The starting design is a 70-residue minibinder that lays its first strand along a strand of its target, an RNase H family protein from Acetatifactor. The structures and binding effects described here are all computed, and none of the binders has been made or assayed.

Target sequence: MTVEIYIGSTLRGSAKGIGKGMYIMRARLADGRVHERMAAVEMDGATESRLALYCLRDSLARFQYSCDVRVHTECTYVAAAINSRWPEAWRENGWTTGRRSKVKDSGLWRDILWHLEDTGHTLQAVAGKHEFSFWMRANLPRLYAPRDIFGEVAGEALNPVGDRIGGHPEMCRHGED

Starting binder: MLKYYKLYDILEKELKDADPENPKIEKDADIDESKGIVTLRVTIDDDGKRPRTVSATYTFKEAEELLKKL

The predicted pose of the binder on its target:
Amino acid sequence: MTVEIYIGSTLRGSAKGIGKGMYIMRARLADGRVHERMAAVEMDGATESRLALYCLRDSLARFQYSCDVRVHTECTYVAAAINSRWPEAWRENGWTTGRRSKVKDSGLWRDILWHLEDTGHTLQAVAGKHEFSFWMRANLPRLYAPRDIFGEVAGEALNPVGDRIGGHPEMCRHGED
Amino acid sequence: MLKYYKLYDILEKELKDADPENPKIEKDADIDESKGIVTLRVTIDDDGKRPRTVSATYTFKEAEELLKKL
């Protein structure tokens, strides 16, 4: 079962500051039905890579069972890291590079690995523009996006979403079935 | 699919009477080509209140007609 995740952000390259990220998840079911989900985040102290990692972590937390996941991002660093399995090596090396420098955003990378291993997903990345890149660039600045108030994107903060294995898209809530 | 994106605004307006400070909003679409229907869903999760969900099911024809009005 393959799930596509498409990521966009308002920041590019080395830009840092207030920014928004978003993702669209698409699953094609065996019977031909299609499920899509989208969500967004705003954060201060953001970079393109941090927003991409936040979106990836948040989207992975929604899966209830093992999938083959393909993530599309214009952030070449994130795509390269995924496809080269750098985060696994960084974790084995205490979240440092081969030169003893701390890995930026190690908390997000750690949480991403946890989701992959807890549910048993495969993950590969596709770098570059994707079918939603233009739409996201045009619309994301005006979309409502909740703020990440407690700044957990760069630290070792526990992500409560990672503890909710049943982050099911159709989770029944009060007032609706 | 983003072609229904503006229809989520209709559903969101039904939830805006809540006064959340920083709500998480999730938008979902279930598309059934064999039945020619799409079900849209908006879920809002604000601190201090129980999560609320609004959904609507449209035929493709109904969805297209509504989009023309937006």
């Amino acid at each position: 079962m393959t799930v596509e995740i498409y990521i966009g952000s308002t920041l590019r390259g080395s830009a840092k500051g207030i920014g928004k990220g978003m993702y669209i998840m698409r699953a094609r079911l065996a019977d031909g039905r299609v499920h899509e989900r989208m969500a967004a985040v705003e954060m201060d102290g953001a970079t393109e890579s941090r927003l991409a990692l936040y979106c990836l972590r948040d989207s992975l937390a929604r899966f209830q069972y093992s999938c083959d996941v393909r993530v599309h991002t214009e952030c070449t660093y994130v795509a390269a890291a995924i496809n080269s399995r750098w985060p696994e090596a960084w974790r084995e090396n205490g979240w440092t590079t081969g030169r003893r420098s701390k890995v930026k955003d190690s908390g997000l990378w750690r949480d991403i690995l946890w989701h992959l291993e807890d549910t048993g997903h495969t993950l590969q990345a596709v770098a570059g523009k994707h079918e939603f890149s233009f739409w996201m660039r045009a619309n994301l600045p005006r979309l409502y996006a909740p703020r990440d108030i407690f700044g957990e994107v760069a630290g070792e903060a526990l992500n409560p979403v990672g503890d909710r294995i049943g982050g099911h898209p159709e989770m029944c809530r009060h007032g609706e079935d | 699919m983003l072609k229904y994106y503006k229809l989520y605004d209709i559903l969101e307006k039904e939830l805006k009477d809540a006064d959340p400070e920083n709500p998480k909003i999730e938008k979902d679409a279930d598309i059934d080509e064999s039945k020619g229907i799409v079900t849209l869903r908006v879920t809002i999760d604000d601190d201090g209140k129980r999560p609320r969900t609004v959904s609507a099911t449209y035929t493709f024809k109904e969805a297209e007609e509504l989009l023309k009005k937006l």

The binder's Lys27, Ala29 and Ile31 form backbone hydrogen bonds with the target's Met38, Glu36 and Val34. Its N-terminus and first helix cover a hydrophobic target patch of Ile24, Met38, Phe132, Trp135 and Leu143, while the loop before its first strand meets the target's loop from Tyr144 to Arg147. Each step alters the best design so far, called the parent. Contacts are always given from binder to target.

The first step makes P23Y and I25W, at two residues resting on the target's Tyr144. Predicted affinity is about unchanged, and the parent stays. Trp25 reaches Met38, Ala39 and Ala40 and hydrogen-bonds to the Tyr144 backbone, but the binder shifts and its Asn22 leaves Pro146 and Arg147. Gains and losses may cancel.

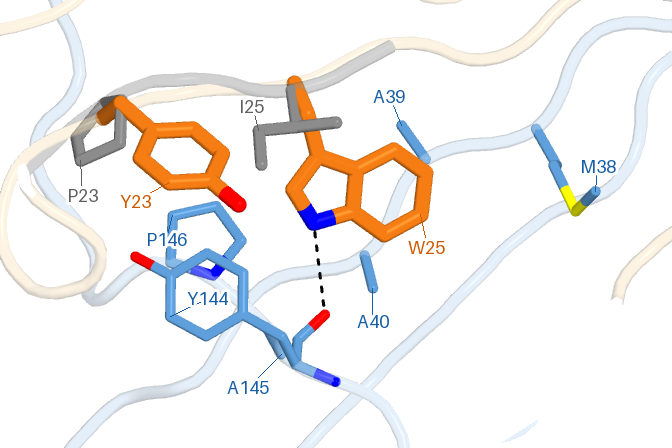
P23Y and I25W near the target's Met38 and Tyr144, with old side chains gray, new ones orange and target residues blue. Throughout, dashed lines are the polar contacts of just the one model drawn; only those that persist from model to model count as bonds in the text.

Next come L2V and D45E. Leu2 touches Ile24, Phe132 and Trp135, and Asp45 forms a salt bridge with Arg173. The pair is predicted to boost binding, and the variant becomes the parent. Val2 keeps both aromatic partners, Glu45 only grazes Arg62, and Lys24 gains a salt bridge to Asp58, although near the like-charged Arg62. That bridge may help, but neither replacement can be credited alone.

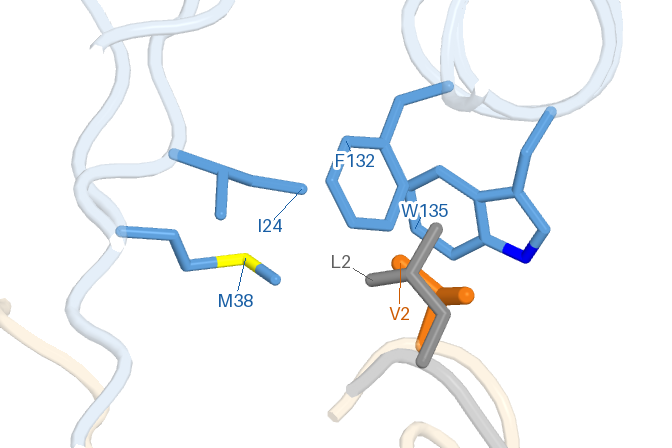
L2V beside the target's Ile24, Phe132 and Trp135.

The third step combines N22K, K24D, E26D and A29V. Asn22 holds Pro146 and Arg147, Lys24 pairs with Asp58, Glu26 with Arg62, and Ala29 with the Glu36 backbone. Predicted affinity decreases. Asp26 bridges to both Arg37 and Arg62 and Val29 adds a backbone bond to His35, but Lys22 moves to Tyr144 and Asp24 cannot pair with Asp58, losses that probably outweigh the gains.

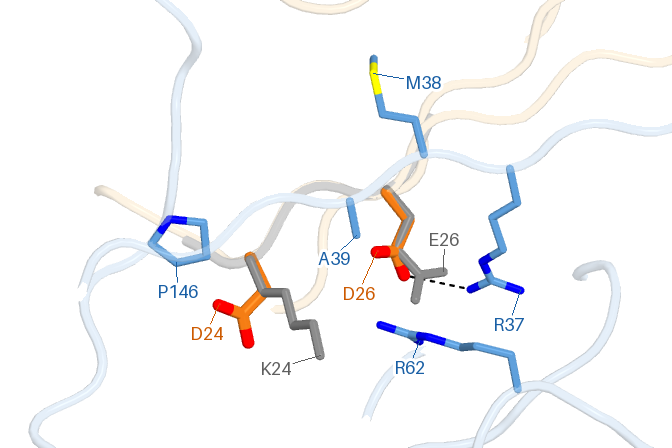
K24D and E26D near the target's Arg37, Arg62 and Pro146.

N22F, K27G, D30P and I31D replace the loop-binding Asn22, the strand-pairing Lys27 and Ile31, and Asp30, which pairs with the target's Arg33. The variant is far inferior by the score and cannot be placed reliably. Flexible glycine and proline, which lacks an amide hydrogen, both suit strands poorly and may undo the pairing.

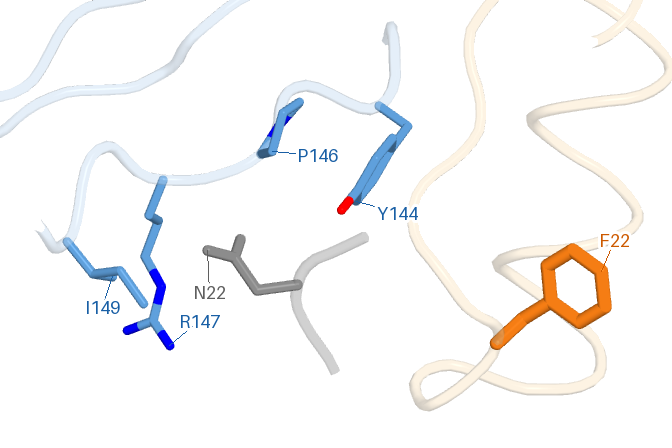
N22F overlaid on the parent's pose, near the target's Pro146 and Arg147.

The fifth step makes M1L, Y5V, K24D and I31H. Met1 lies against Ile24 and Glu36 through Met38, Tyr5 covers Met38, Trp135 and Leu143, Lys24 pairs with Asp58, and Ile31 bonds to Val34. A much weaker binder is expected. His31 keeps the backbone bond, but Leu1 misses Ile24, Val5 reaches only Trp135, and the Asp58 bridge disappears. Thinner coverage of the hydrophobic patch plausibly contributes.

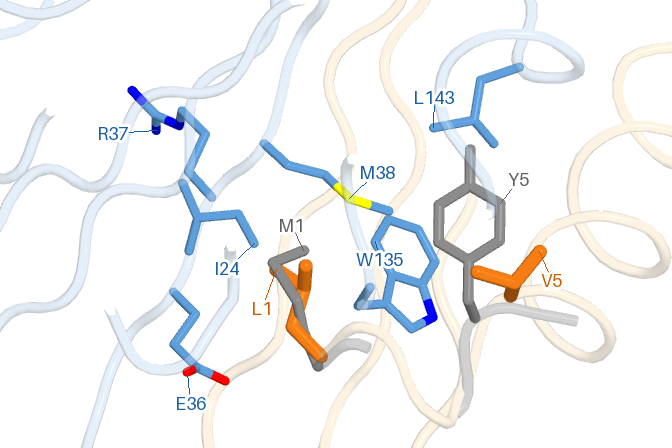
M1L and Y5V beside the target's Met38, Trp135 and Leu143.

P23L, E26W, D28Y and I31F alter residues that meet the target's Tyr144, Arg62, Arg37 and Val34, respectively. The set is predicted to be harmless but no improvement, so the parent stays. In a shifted pose, Trp26 rests on Ala39, Tyr28 on Arg37 and Phe31 on Val34. This packing perhaps offsets the salt bridges lost from binder positions 24, 26 and 28.

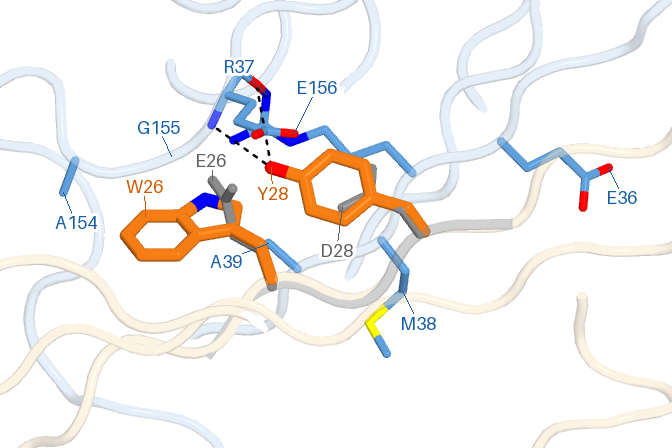
E26W and D28Y near the target's Arg37 and Ala39.

The seventh step brings E21D, N22Y, I31W and D32I. Glu21 brushes Tyr144, Asn22 bonds to the Arg147 backbone, Ile31 pairs with Val34, and Asp32 leans on Arg33. Predicted affinity decreases sharply, and no dependable pose emerges. Bulky rings at both ends of the binder's strand may be hard to accommodate.

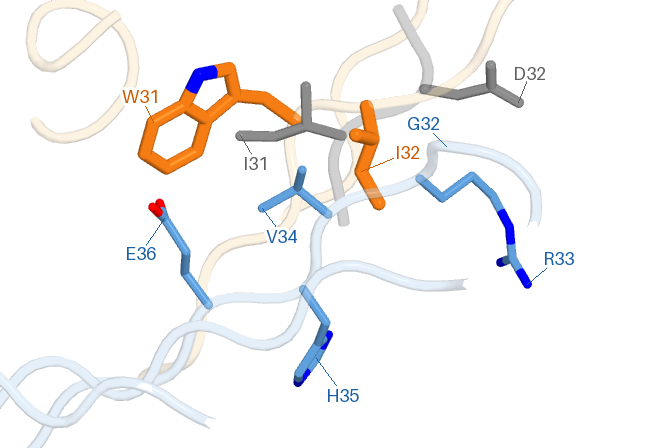
I31W and D32I overlaid on the parent's pose, beside the target's Arg33 and Val34.

L15A and K27Y follow. Leu15 has no lasting target contact, whereas Lys27 both bonds to and lies against Met38. The pair is predicted to diminish binding greatly. Tyr27 preserves those contacts, though Tyr5 loses Met38. So small a change at the interface hardly explains the result.

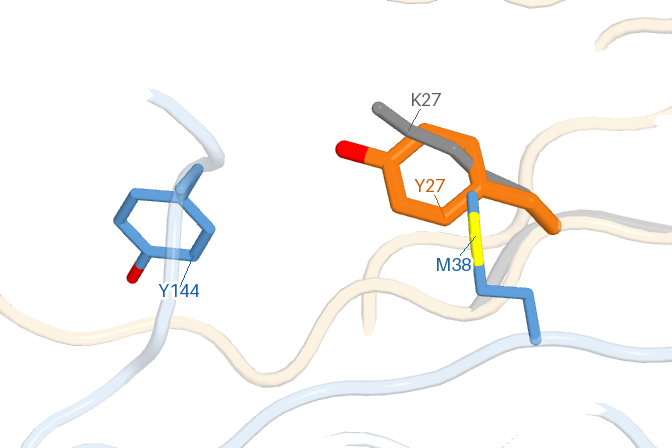
K27Y near the target's Met38 and Tyr144.

The ninth step makes V2L, Y8H, K27L and E45D. Val2 touches Phe132 and Trp135, Lys27 holds Met38, Glu45 grazes Arg62, and Tyr8 has no steady partner in this parent. The variant is inferior by the score. Leu27 retains Met38, and His8 and Asp45 make no lasting contact. Leu2 regains Ile24 as Met1 loses it, suggesting that the two neighbors compete for space.

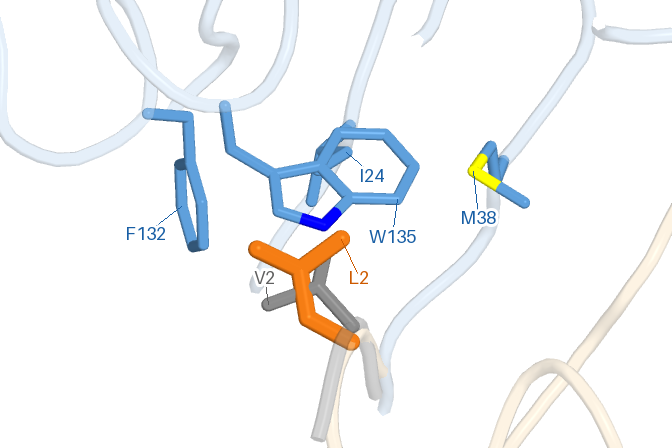
V2L among the target's Ile24, Phe132 and Trp135.

D30Y and D32L replace two aspartates that meet the target's Arg33. They are predicted to be very harmful, leaving the binder's position uncertain. The arginine likely favors negative charge nearby, although the two replacements cannot be judged separately.

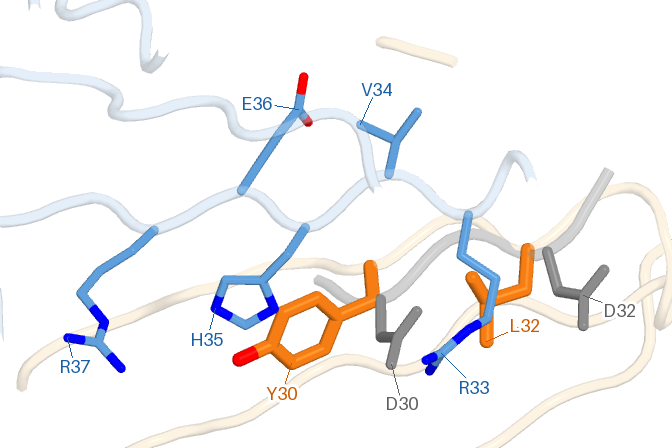
D30Y and D32L overlaid on the parent's pose, near the target's Arg33 and His35.

The eleventh step combines V2L, K24R, A29W and D32Y, at residues facing the target's hydrophobic patch, Asp58, Glu36 and Arg33, respectively. A weaker binder is expected. Arg24 keeps the salt bridge, Tyr32 stays on Arg33, and Trp29 adds contacts with His35, Glu36 and Met38. However, Met1 no longer nestles against Ile24, Glu36 or Arg37, possibly crowded out by the binder's larger Leu2 and Trp29.

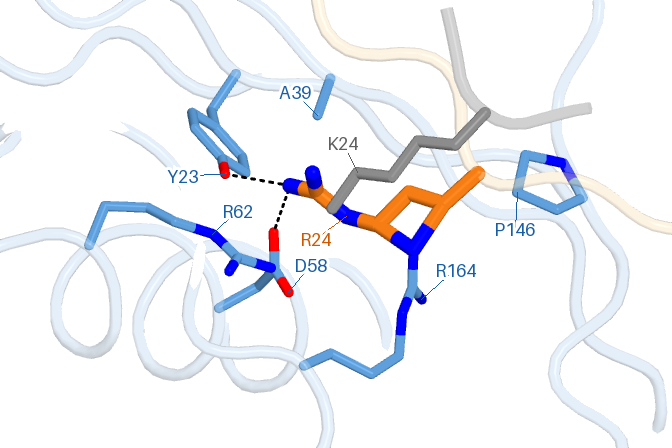
K24R near the target's Asp58 and Arg62.

V2I and K27Y change residues lying on the target's Phe132 and Trp135 and on its Met38. The variant is about level by the score, and the parent is kept. Both positions retain their partners, while Met1 loses Ile24 and Tyr5 loses Met38. Since K27Y is tolerated here, L15A is the likelier cause of the eighth step's drop, perhaps through loosening the binder's own fold.

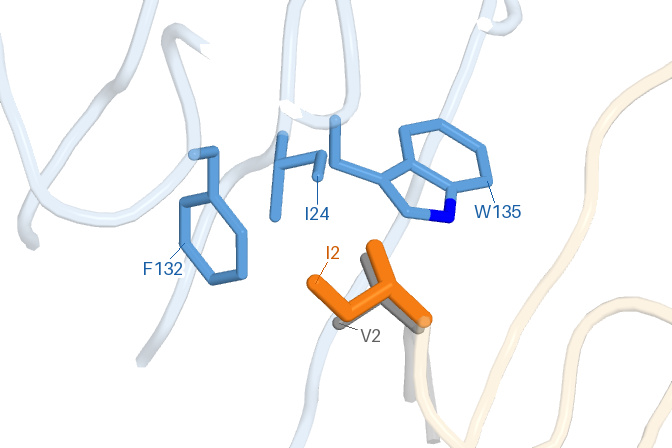
V2I beside the target's Ile24, Phe132 and Trp135.

The thirteenth step makes Y5F, K24F, E26I and R50P. Tyr5 covers the hydrophobic patch, Lys24 and Glu26 pair with Asp58 and Arg62, and Arg50 has no steady target partner. Predicted affinity increases, and this variant becomes the parent. Phe5 keeps the tyrosine's contacts, Phe24 settles on Ala39 and Pro146, Ile26 lies along Arg37 and Arg62, and Pro50 makes no lasting contact. Nonpolar packing, with relief of the repulsion between Lys24 and Arg62, may more than repay the lost bridges, though no replacement is isolated.

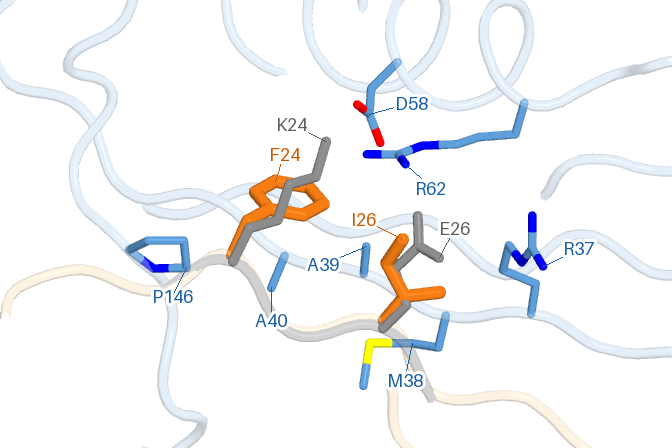
K24F and E26I among the target's Arg37, Ala39, Arg62 and Pro146.

F24G and D47S remove the ring lying on the target's Ala39 and Pro146 and an aspartate that skims its Phe150. The result is far inferior by the score, with no trustworthy pose. Lost packing and a more flexible strand at position 24 are the probable causes.

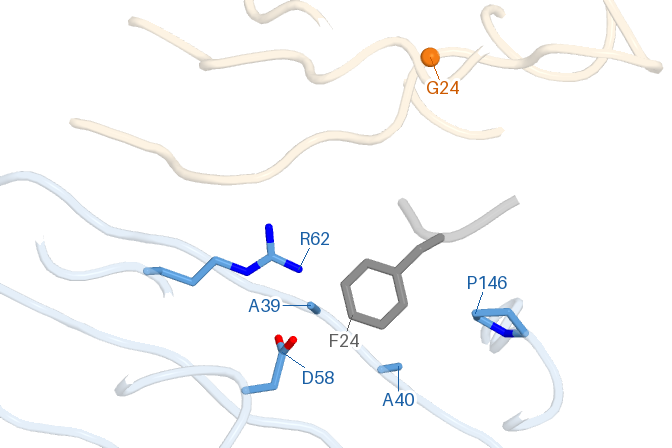
F24G overlaid on the parent's pose, near the target's Ala39 and Pro146.

K27G and I31L alter residues whose backbones pair with the target's Met38 and Val34. They are predicted to diminish binding severely, and the binder again lacks a reliable placement. Even backbone bonds depend on side chains that favor an extended shape, so glycine is the main suspect, though leucine may contribute.

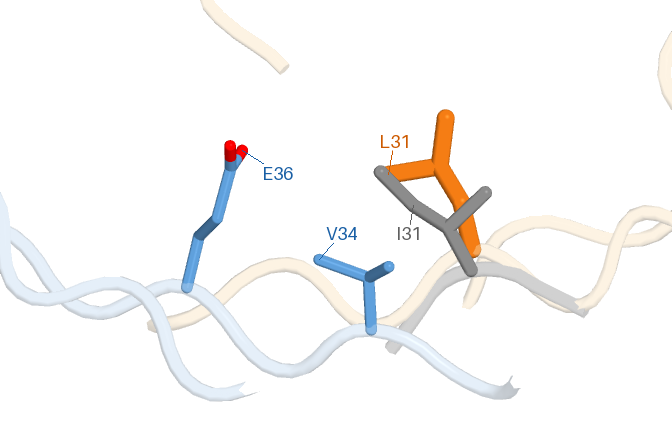
I31L overlaid on the parent's pose, beside the target's Val34 and Glu36.

The sixteenth step makes V2L, F24K, K27G and D30P. Val2 touches Phe132 and Trp135, Phe24 covers Ala39 and Pro146, Lys27 holds Met38, and Asp30 meets Arg33 and His35. A far weaker binder is expected, and its contacts cannot be assigned with confidence. As in the fourth step, glycine and proline may disrupt the strand.

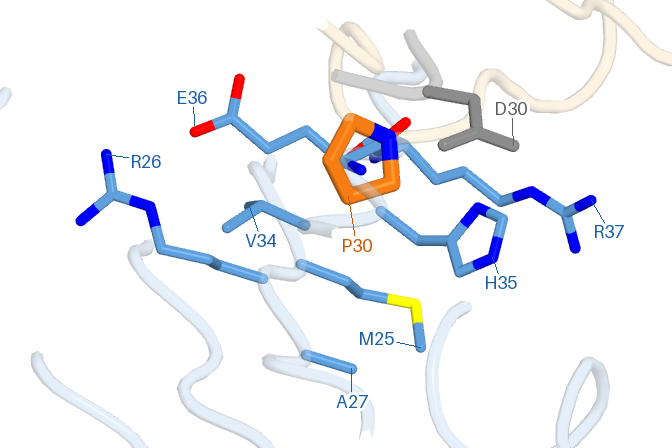
D30P overlaid on the parent's pose, near the target's Val34, His35 and Glu36.

The best design is therefore that of the thirteenth step, carrying L2V, Y5F, K24F, E26I, D45E and R50P. It is far superior to the start by the score, and its interface is predicted with confidence.

Final binder: MVKYFKLYDILEKELKDADPENPFIIKDADIDESKGIVTLRVTIEDDGKPPRTVSATYTFKEAEELLKKL

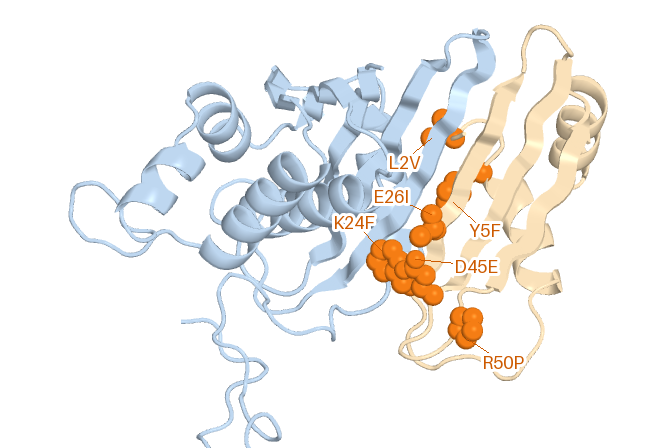
The final complex, with the target pale blue, the binder pale orange and side chains that differ from the start as orange spheres.

Against this target, the predictions favor an intact binder strand whose positions 27, 29 and 31 pair with the target's Met38, Glu36 and Val34. They favor covering the hydrophobic patch with Met1, a β-branched residue at position 2 and an aromatic ring at position 5, while Asn22 holds the Arg147 backbone. One end of the strand does best with nonpolar side chains, Phe24 against Ala39 and Pro146 and Ile26 along Arg37 and Arg62. Acids suit the positions beyond, with Asp28 facing Arg37, Asp30 and Asp32 facing Arg33, and Glu45 on the next strand now pairing with Arg62.

Although the evidence comes from combined replacements, the predictions disfavor glycine or proline in the pairing strand, a small side chain at position 5, removal of both acids near the target's Arg33, and trimming of the binder's Leu15. Added bulk brings no predicted gain when existing contacts are lost along the way.